On this target, a LuxR C-terminal-related transcriptional regulator from Streptomycetaceae, the binder covers a surface of helices and loops, with a hydrophobic middle and arginines at its edges. The binder is a 66-residue minibinder with two helices. All structures and effects on binding are computed estimates, untested by experiment.

Target: MSRPWEPTPGQPLTGRQQEFLQRTADGESWQQIGTAMGLTIGGVGSLSKQVLRKLDARSAAHAVCRGYESGLLGRKPRRPTAQQLSILTLAADGLSNAQIAERLGLPLHAVRNALHETFLLLGVTRRADAIDAARRAGLIPATLRSAA

Starting binder: PSPEDRADDDAFEESYTRMLLAIMGRELRRELRRRGVSPEEEERISNRFDRIAARILDAVRRRNAQ

Computed backbone of the complex, before any changes:
Amino acid sequence: MSRPWEPTPGQPLTGRQQEFLQRTADGESWQQIGTAMGLTIGGVGSLSKQVLRKLDARSAAHAVCRGYESGLLGRKPRRPTAQQLSILTLAADGLSNAQIAERLGLPLHAVRNALHETFLLLGVTRRADAIDAARRAGLIPATLRSAA
Amino acid sequence: PSPEDRADDDAFEESYTRMLLAIMGRELRRELRRRGVSPEEEERISNRFDRIAARILDAVRRRNAQ
Repeated sequence: MSRPWEPTPGQPLTGRQQEFLQRTADGESWQQIGTAMGLTIGGVGSLSKQVLRKLDARSAAHAVCRGYESGLLGRKPRRPTAQQLSILTLAADGLSNAQIAERLGLPLHAVRNALHETFLLLGVTRRADAIDAARRAGLIPATLRSAA
Repeated sequence: PSPEDRADDDAFEESYTRMLLAIMGRELRRELRRRGVSPEEEERISNRFDRIAARILDAVRRRNAQ
């Protein structure tokens, strides 16, 4: 029961909390979630905090992992969103998360979450592997810089 | 990638590894239940999985703690 890899019995999520978690796992931004659920950005933020607390998660990507871990989420193949791919493209160009956040006018945590959700979607755990996988799949440009 | 970016990615990798091990354990237990193996055999198989999973998670944590 205390094995770190064992499923933790999940705290019950409300239907709205479950929908938020699923949409987050599908790669939707807070704007998309708000539009889909009839909530303001503030309302989405409140819902996010509730889900993070119930799942004992430090971030949206961590919450998604816990959702799969505990069986709250089903599996669906998903393509990264255009914003996720833009962020990954800038990462492939060598920008740090902070530089990407500044360039796109996003909070640092949003960039971090978008990248890790992209890792989930591509089935990888490392930034370099995500970039390689996305290039092989034609999802981001094959940006060529001299390796020398 | 900055040192902070690497630390964030390492934490994500640990979370992802836990997710995979949890899924594999759940699928294993579901299959054992479906096949109706004896409780003694189920315990042996589950204990072997637990030992392997613990070693995998420890290896990830050691690598990321450099």

Mutations always refer to the binder. Each mutant is made from the incumbent, the best design so far, and is discarded unless it improves on it.

## Mutant 1: positions 49 and 63

p.Phe49Ala trims a ring that grazes target Trp5, and p.Arg63Pro removes a positive charge near target Arg126. Predicted engagement is comparable to the incumbent's. Ala49 still brushes Trp5, Pro63 has no lasting contact, and binder Glu13 gains a hydrogen bond to target Thr125. Both sites seem peripheral here.

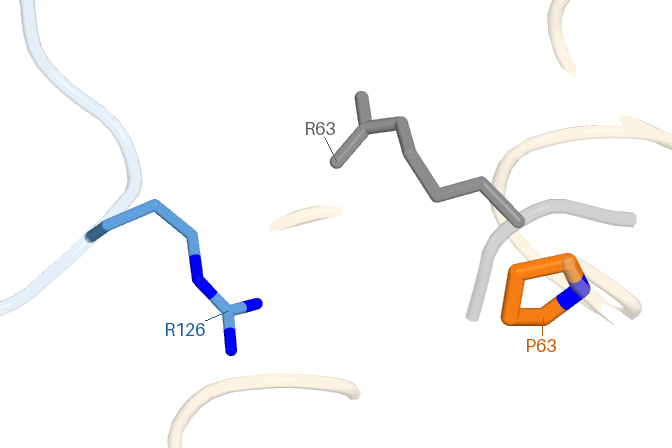
p.Arg63Pro near target Arg126, with old side chains gray, new ones orange and target residues blue in all close-ups. Throughout, dashed lines are the polar contacts of just the one model drawn; the discussion ignores those that don't recur across predictions.

## Mutant 2: positions 9 and 22

p.Asp9Val replaces an acid bonded to target His116 and Arg127, while p.Ala22Tyr enlarges a residue resting on target Glu69. With both in place, the binder is predicted to fall far behind, and no reliable pose emerges. Valine cannot form a salt bridge, and tyrosine may be too bulky.

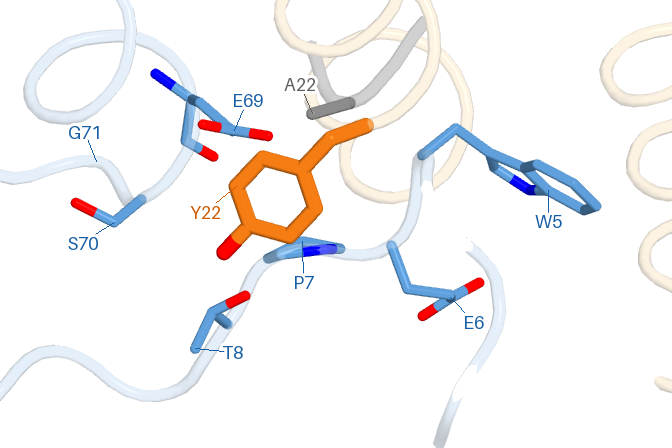
p.Ala22Tyr on the earlier pose, near target Trp5 and Glu69.

## Mutant 3: positions 29 and 57

p.Arg29Val removes a salt bridge to target Glu6, and p.Leu57Arg replaces a contact with target Pro4. The prediction is no gain, no loss. Neither new residue holds a steady contact, suggesting that the old ones contribute little.

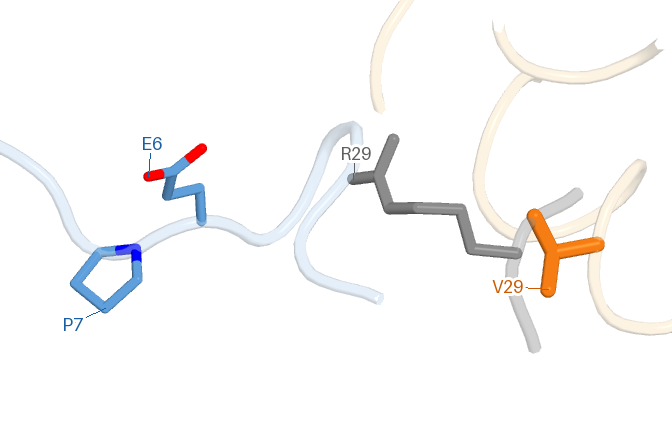
p.Arg29Val beside target Glu6 and Pro7.

## Mutant 4: positions 5 and 15

p.Asp5Glu lengthens an acid hydrogen-bonded to target Asn97, backbone included, and p.Ser15Gln extends a residue lying against target Cys65. Modelled binding is weaker than the incumbent's, and the pose is uncertain. An extra methylene could misalign the Asn97 bonds, though glutamine may also be responsible.

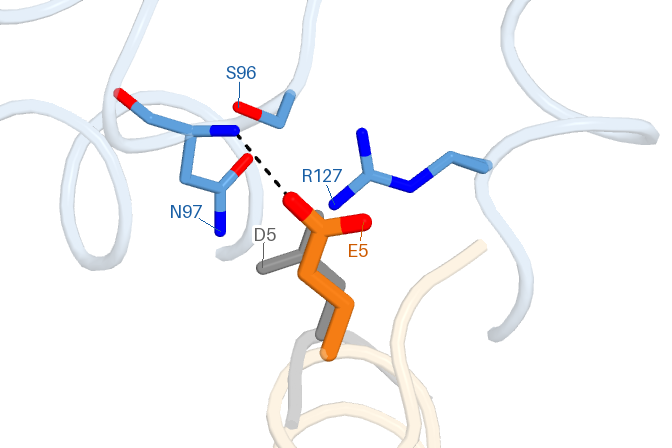
p.Asp5Glu beside target Ser96, Asn97 and Arg127.

## Mutant 5: positions 15, 19 and 63

p.Ser15Trp adds bulk at target Cys65, p.Met19Ile alters a residue nestled against target Tyr68, Glu69 and Leu120, and p.Arg63Trp removes the charge near target Arg126. Predicted engagement is reduced, with no dependable placement. A large indole or a branched isoleucine may crowd the helix face.

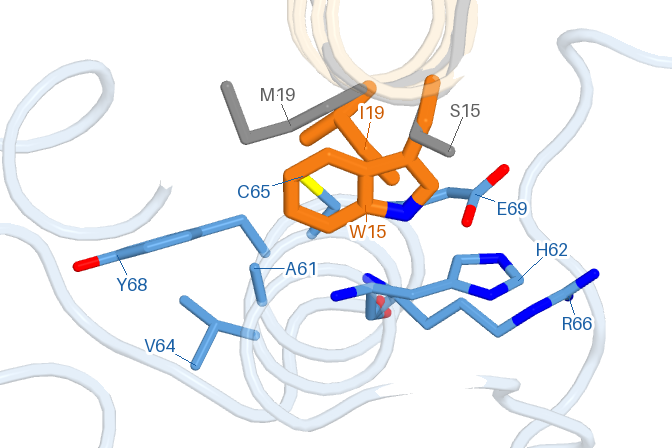
p.Ser15Trp and p.Met19Ile on the earlier pose, near target Cys65, Tyr68 and Glu69.

## Mutant 6: positions 19 and 64

p.Met19Leu changes the same methionine, and p.Asn64Gln lengthens a residue skimming target Arg126. The binder appears to match the incumbent in the model. Leu19 shifts to target Cys65, Gln64 makes no stable contact, and binder Glu13 and Arg26 lose their bonds to target Arg126 and Glu69. Leucine's hydrophobicity may suffice despite the altered fit.

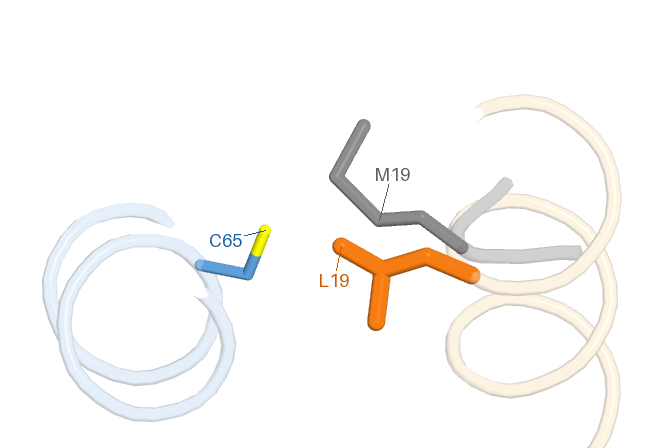
p.Met19Leu beside target Cys65, with the old binder laid onto the new pose.

## Mutant 7: positions 9 and 12

p.Asp9Glu lengthens the acid that binds target His116 and Arg127, and p.Phe12Trp enlarges the ring on target His116, Phe119 and Leu120. This mutant is predicted to bind better and becomes the incumbent.

Glu9 keeps the Arg127 salt bridge, hydrogen-bonds to that residue's backbone and lies against target Phe119 and Arg126. Binder Asp8 takes over bonding to His116, and Trp12 extends to target Thr125. Longer reach and broader coverage could both help, but their shares are unresolved.

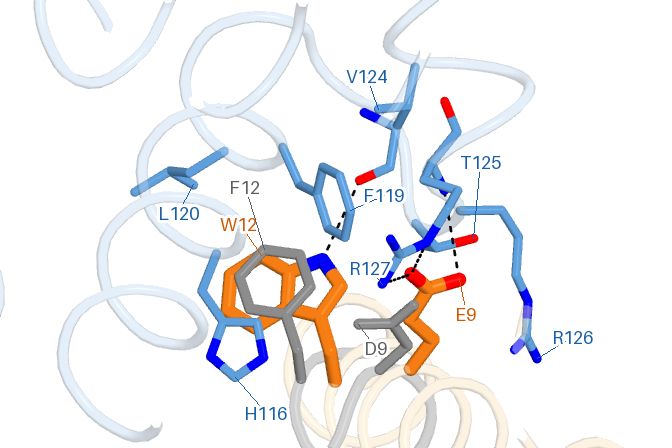
p.Phe12Trp and p.Asp9Glu among target His116, Phe119, Leu120 and Arg127.

## Mutant 8: positions 9, 12 and 16

p.Glu9Tyr and p.Trp12His replace the new acid and indole. p.Tyr16Ser removes a ring that contacts target Leu120 and Thr125 and hydrogen-bonds to the Gly123 backbone. Computed binding is far weaker, with no credible pose. Losing a salt bridge and much nonpolar surface together probably strips the interface's core.

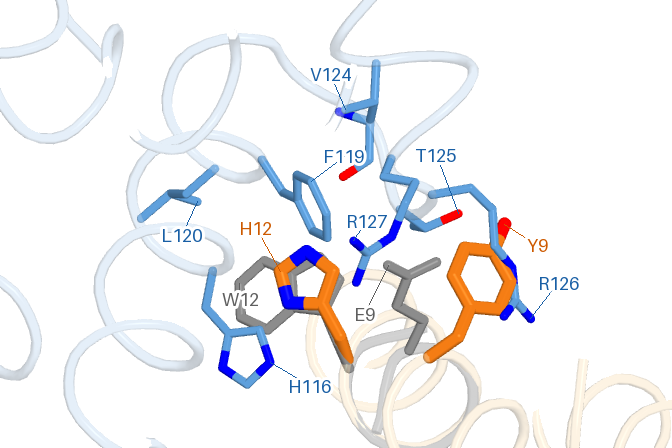
p.Trp12His and p.Glu9Tyr on the earlier pose, near target Phe119, Leu120 and Arg127.

## Mutant 9: positions 10, 15 and 47

p.Asp10Asn neutralizes a salt-bridge partner of target Arg126, p.Ser15Ile replaces a serine now without steady contact, and p.Asn47Asp charges a residue grazing target Arg3. Predicted engagement drops sharply, and the pose is unresolved. The lost charge pair is one possible cause.

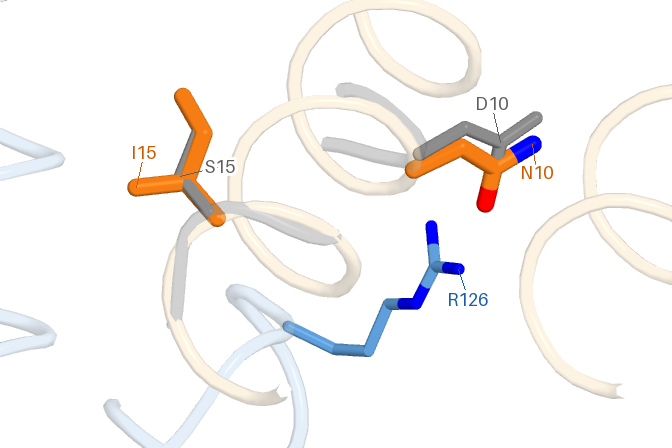
p.Ser15Ile and p.Asp10Asn on the earlier pose, with target Arg126.

## Mutant 10: positions 9, 26 and 53

p.Glu9Met removes the acid at target Arg127, p.Arg26Lys changes a residue loosely touching target Tyr68 and Glu69, and p.Ala53Arg enlarges one against target Trp5. The binder is expected to underperform badly and finds no convincing pose. Methionine offers length without charge, and arginine may crowd Trp5.

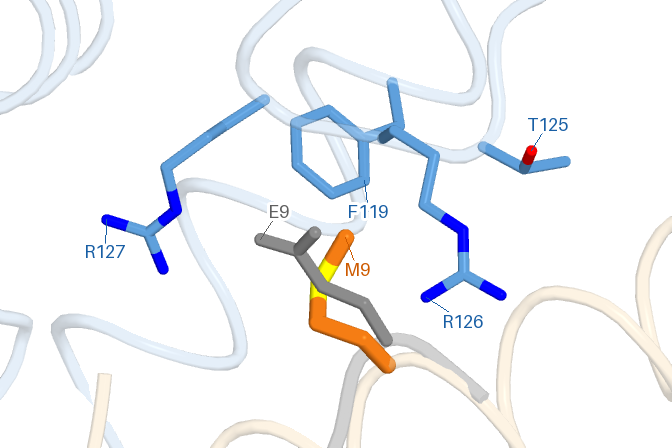
p.Glu9Met on the earlier pose, near target Phe119, Arg126 and Arg127.

## Mutant 11: positions 14 and 15

p.Glu14Ala and p.Ser15Ile change neighbors that lack steady target contacts. The mutant is predicted to bind far worse, with no trustworthy pose. The old contacts do not explain this.

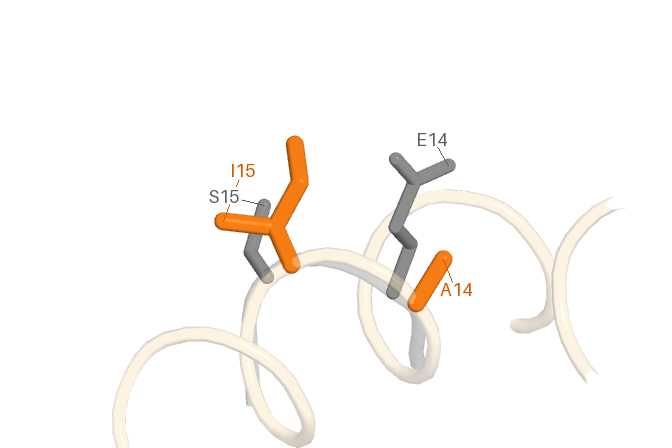
p.Ser15Ile and p.Glu14Ala on the earlier pose, with no target residue close enough to draw.

## Mutant 12: positions 10 and 15

p.Asp10Asn and p.Ser15Ile return alone, again removing the salt bridge to target Arg126 and enlarging the unengaged serine. Modelled binding is far weaker and the pose remains uncertain, so mutant 9's decline did not require p.Asn47Asp.

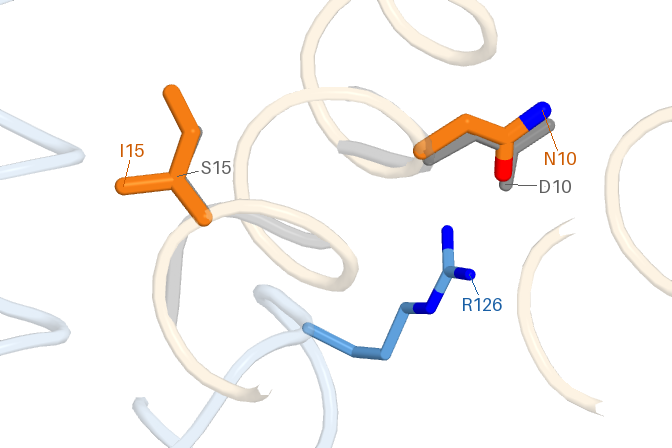
p.Ser15Ile and p.Asp10Asn overlaid on the earlier pose, with target Arg126.

## Mutant 13: positions 10, 15 and 24

The same pair, p.Asp10Asn and p.Ser15Ile, is joined by p.Met24Ala, at a residue with no steady target contact. Predicted engagement improves greatly, making this the incumbent.

Asn10 hydrogen-bonds to target Arg126, and Ile15 settles against target His62 and Cys65. Binder Asp8 gains a salt bridge to target Arg112, Arg18 bonds to the target's Trp5 backbone, and Met19 contacts target Glu69.

Only p.Met24Ala separates this mutant from the previous one, yet Ala24 has no steady contact either. It may act indirectly, perhaps changing how the binder's helices pack so that Ile15 can fit. Its effect alone is unknown.

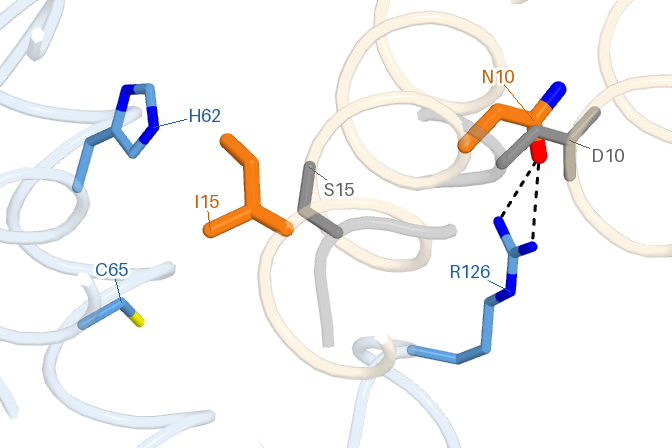
p.Ser15Ile and p.Asp10Asn with target His62, Cys65 and Arg126.

## Mutant 14: positions 10 and 19

p.Asn10Gln lengthens the amide bonded to target Arg126, and p.Met19Ile replaces the residue against target Cys65, Tyr68, Glu69 and Leu120. The binder appears far weaker in the model and has no reliable pose. Ile19 also featured in mutant 5, hinting that branching beside the backbone fits poorly, though it is never tested alone.

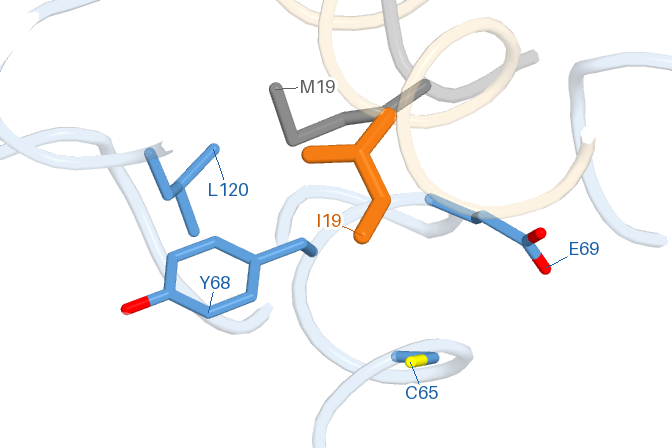
p.Met19Ile among target Cys65, Tyr68, Glu69 and Leu120.

## Mutant 15: positions 16, 19 and 63

p.Tyr16Phe removes the hydroxyl from the ring on target Leu120, Gly123 and Thr125. p.Met19Lys charges the neighboring hydrophobic contact, and p.Arg63Ala removes the charge near target Arg126. Predicted binding is far worse.

Phe16 loses Leu120, and neither Lys19 nor Ala63 engages steadily. Binder Trp12 loses target Ala61 and Cys65, while Ile15 leaves target His62. The cost of burying lysine's charge plausibly loosens the whole patch.

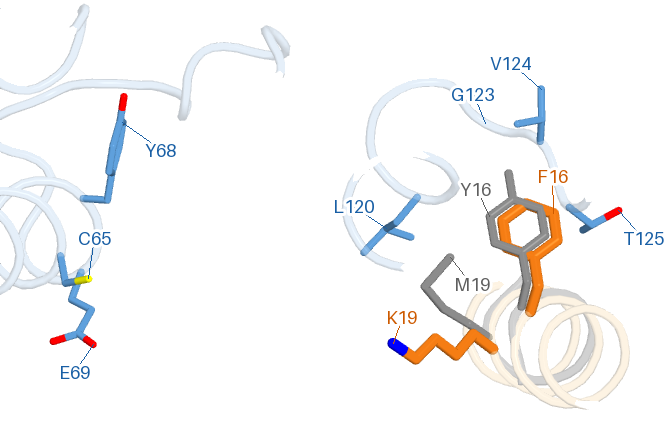
p.Tyr16Phe and p.Met19Lys near target Cys65, Leu120, Gly123 and Thr125.

## Mutant 16: positions 4 and 16

p.Glu4Asp shortens an acid just touching target Arg112, and p.Tyr16Leu replaces the ring on target Leu120, Gly123 and Thr125. Computed binding is far weaker, without a dependable pose. Leucine's shorter reach is the likelier cause, since Glu4 makes so little contact.

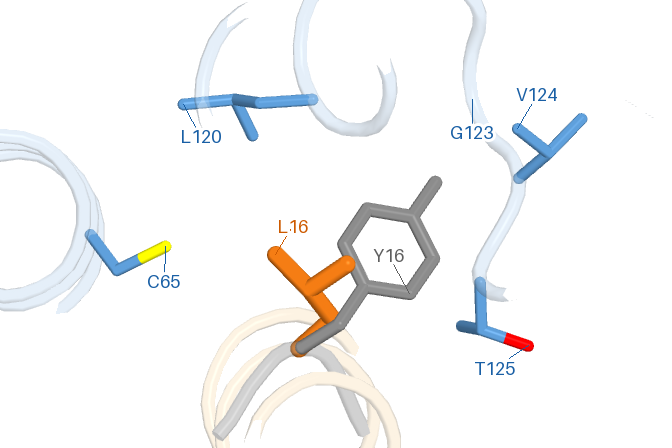
p.Tyr16Leu on the earlier pose, near target Leu120, Gly123 and Thr125.

## Mutant 17: positions 12 and 15

p.Trp12Phe shrinks the ring now spanning target Ala61, Cys65, His116, Phe119, Leu120 and Thr125. p.Ile15Ser shrinks the residue on target His62 and Cys65. Predicted engagement is reduced.

Phe12 no longer reaches Ala61 or Cys65, and Ser15 only brushes target Cys65 and Glu69. Binder Asp8 loses its salt bridge, Arg18 its bond to target Trp5, and Met19 its Cys65 contact. That side of the interface seems underfilled.

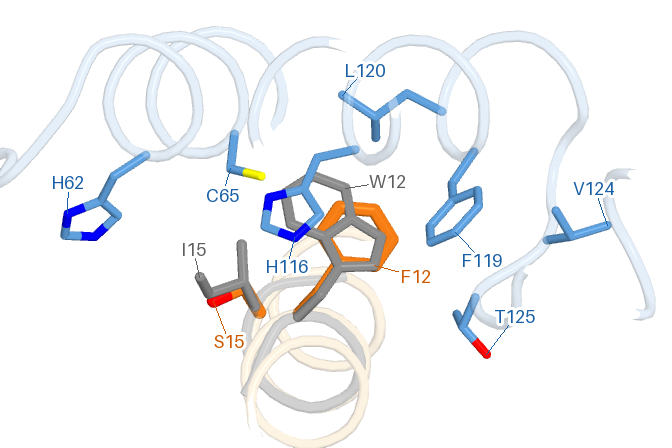
p.Trp12Phe and p.Ile15Ser near target His62, Cys65, Phe119 and Leu120.

## Mutant 18: positions 8, 49 and 57

p.Asp8Met removes the acid bonded to target Arg112 and His116, while p.Phe49Val and p.Leu57Lys change residues now against target Trp5. The binder is predicted to trail far behind, with no credible pose. Positions 49 and 57 tolerated other changes earlier, which points tentatively to Asp8.

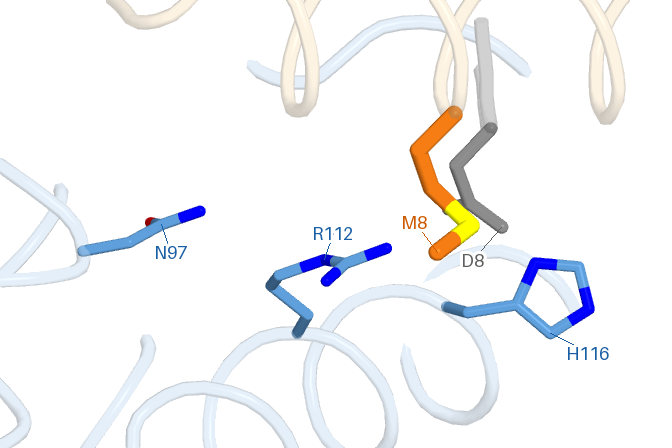
p.Asp8Met beside target Asn97, Arg112 and His116.

## Mutant 19: positions 12 and 15

p.Trp12Phe again shrinks the central ring, now with p.Ile15Asp at the contact with target His62 and Cys65. The prediction is no gain, no loss. Phe12 sits as in mutant 17, but Asp15 touches His62 and forms a salt bridge with target Arg58. Those two mutants differ only at position 15, so this charge pair plausibly makes up for lost packing.

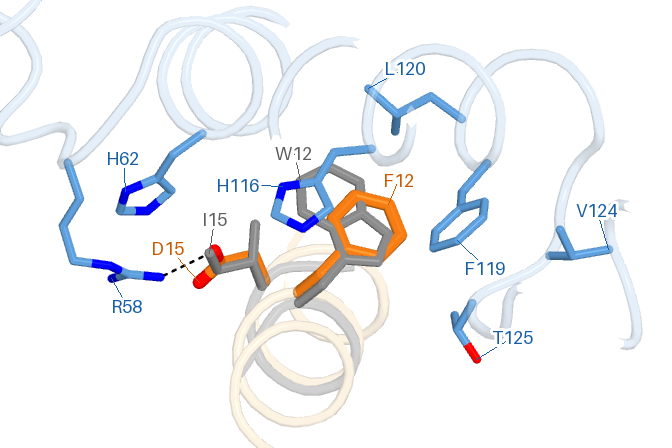
p.Trp12Phe and p.Ile15Asp with target Arg58, His62, Phe119 and Leu120.

## What the target asks of a binder

The best design is mutant 13, carrying p.Asp9Glu, p.Asp10Asn, p.Phe12Trp, p.Ser15Ile and p.Met24Ala. It is predicted to bind far better than the start, with a confidently modelled interface.

Final binder: PSPEDRADENAWEEIYTRMLLAIAGRELRRELRRRGVSPEEEERISNRFDRIAARILDAVRRRNAQ

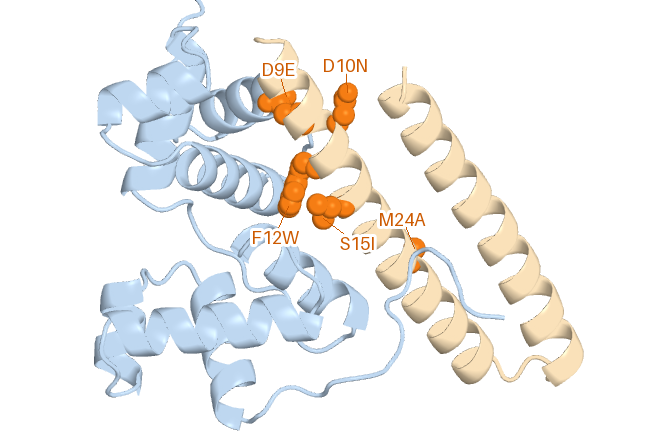
The final complex, with the target pale blue, the binder pale orange and side chains that differ from the start as orange spheres.

The predictions favor a hydrophobic stripe on the binder's first helix, covering target Cys65, Phe119, Leu120 and Thr125: an aromatic at 12, tyrosine at 16, and methionine at 19, where leucine was tolerated earlier. Position 15 can offer isoleucine to target His62 and Cys65 or, alongside Phe12, aspartate to target Arg58. Ile15 and Asn10 are favored only in the company of Ala24.

Around that stripe, the models favor acids facing the target's polar rim: binder Asp5 at Asn97, Asp8 at Arg112 and His116, Glu9 at Arg127 and Glu13 at Arg126. Binder positions 29, 49, 57, 63 and 64 appear more forgiving.

The predictions argue against removing the acids at 8 or 9, replacing Tyr16, placing isoleucine or lysine at 19, or adding bulk at 22 and 53 beside target Trp5. Each of these changes came with others, so they are cautions drawn from combinations.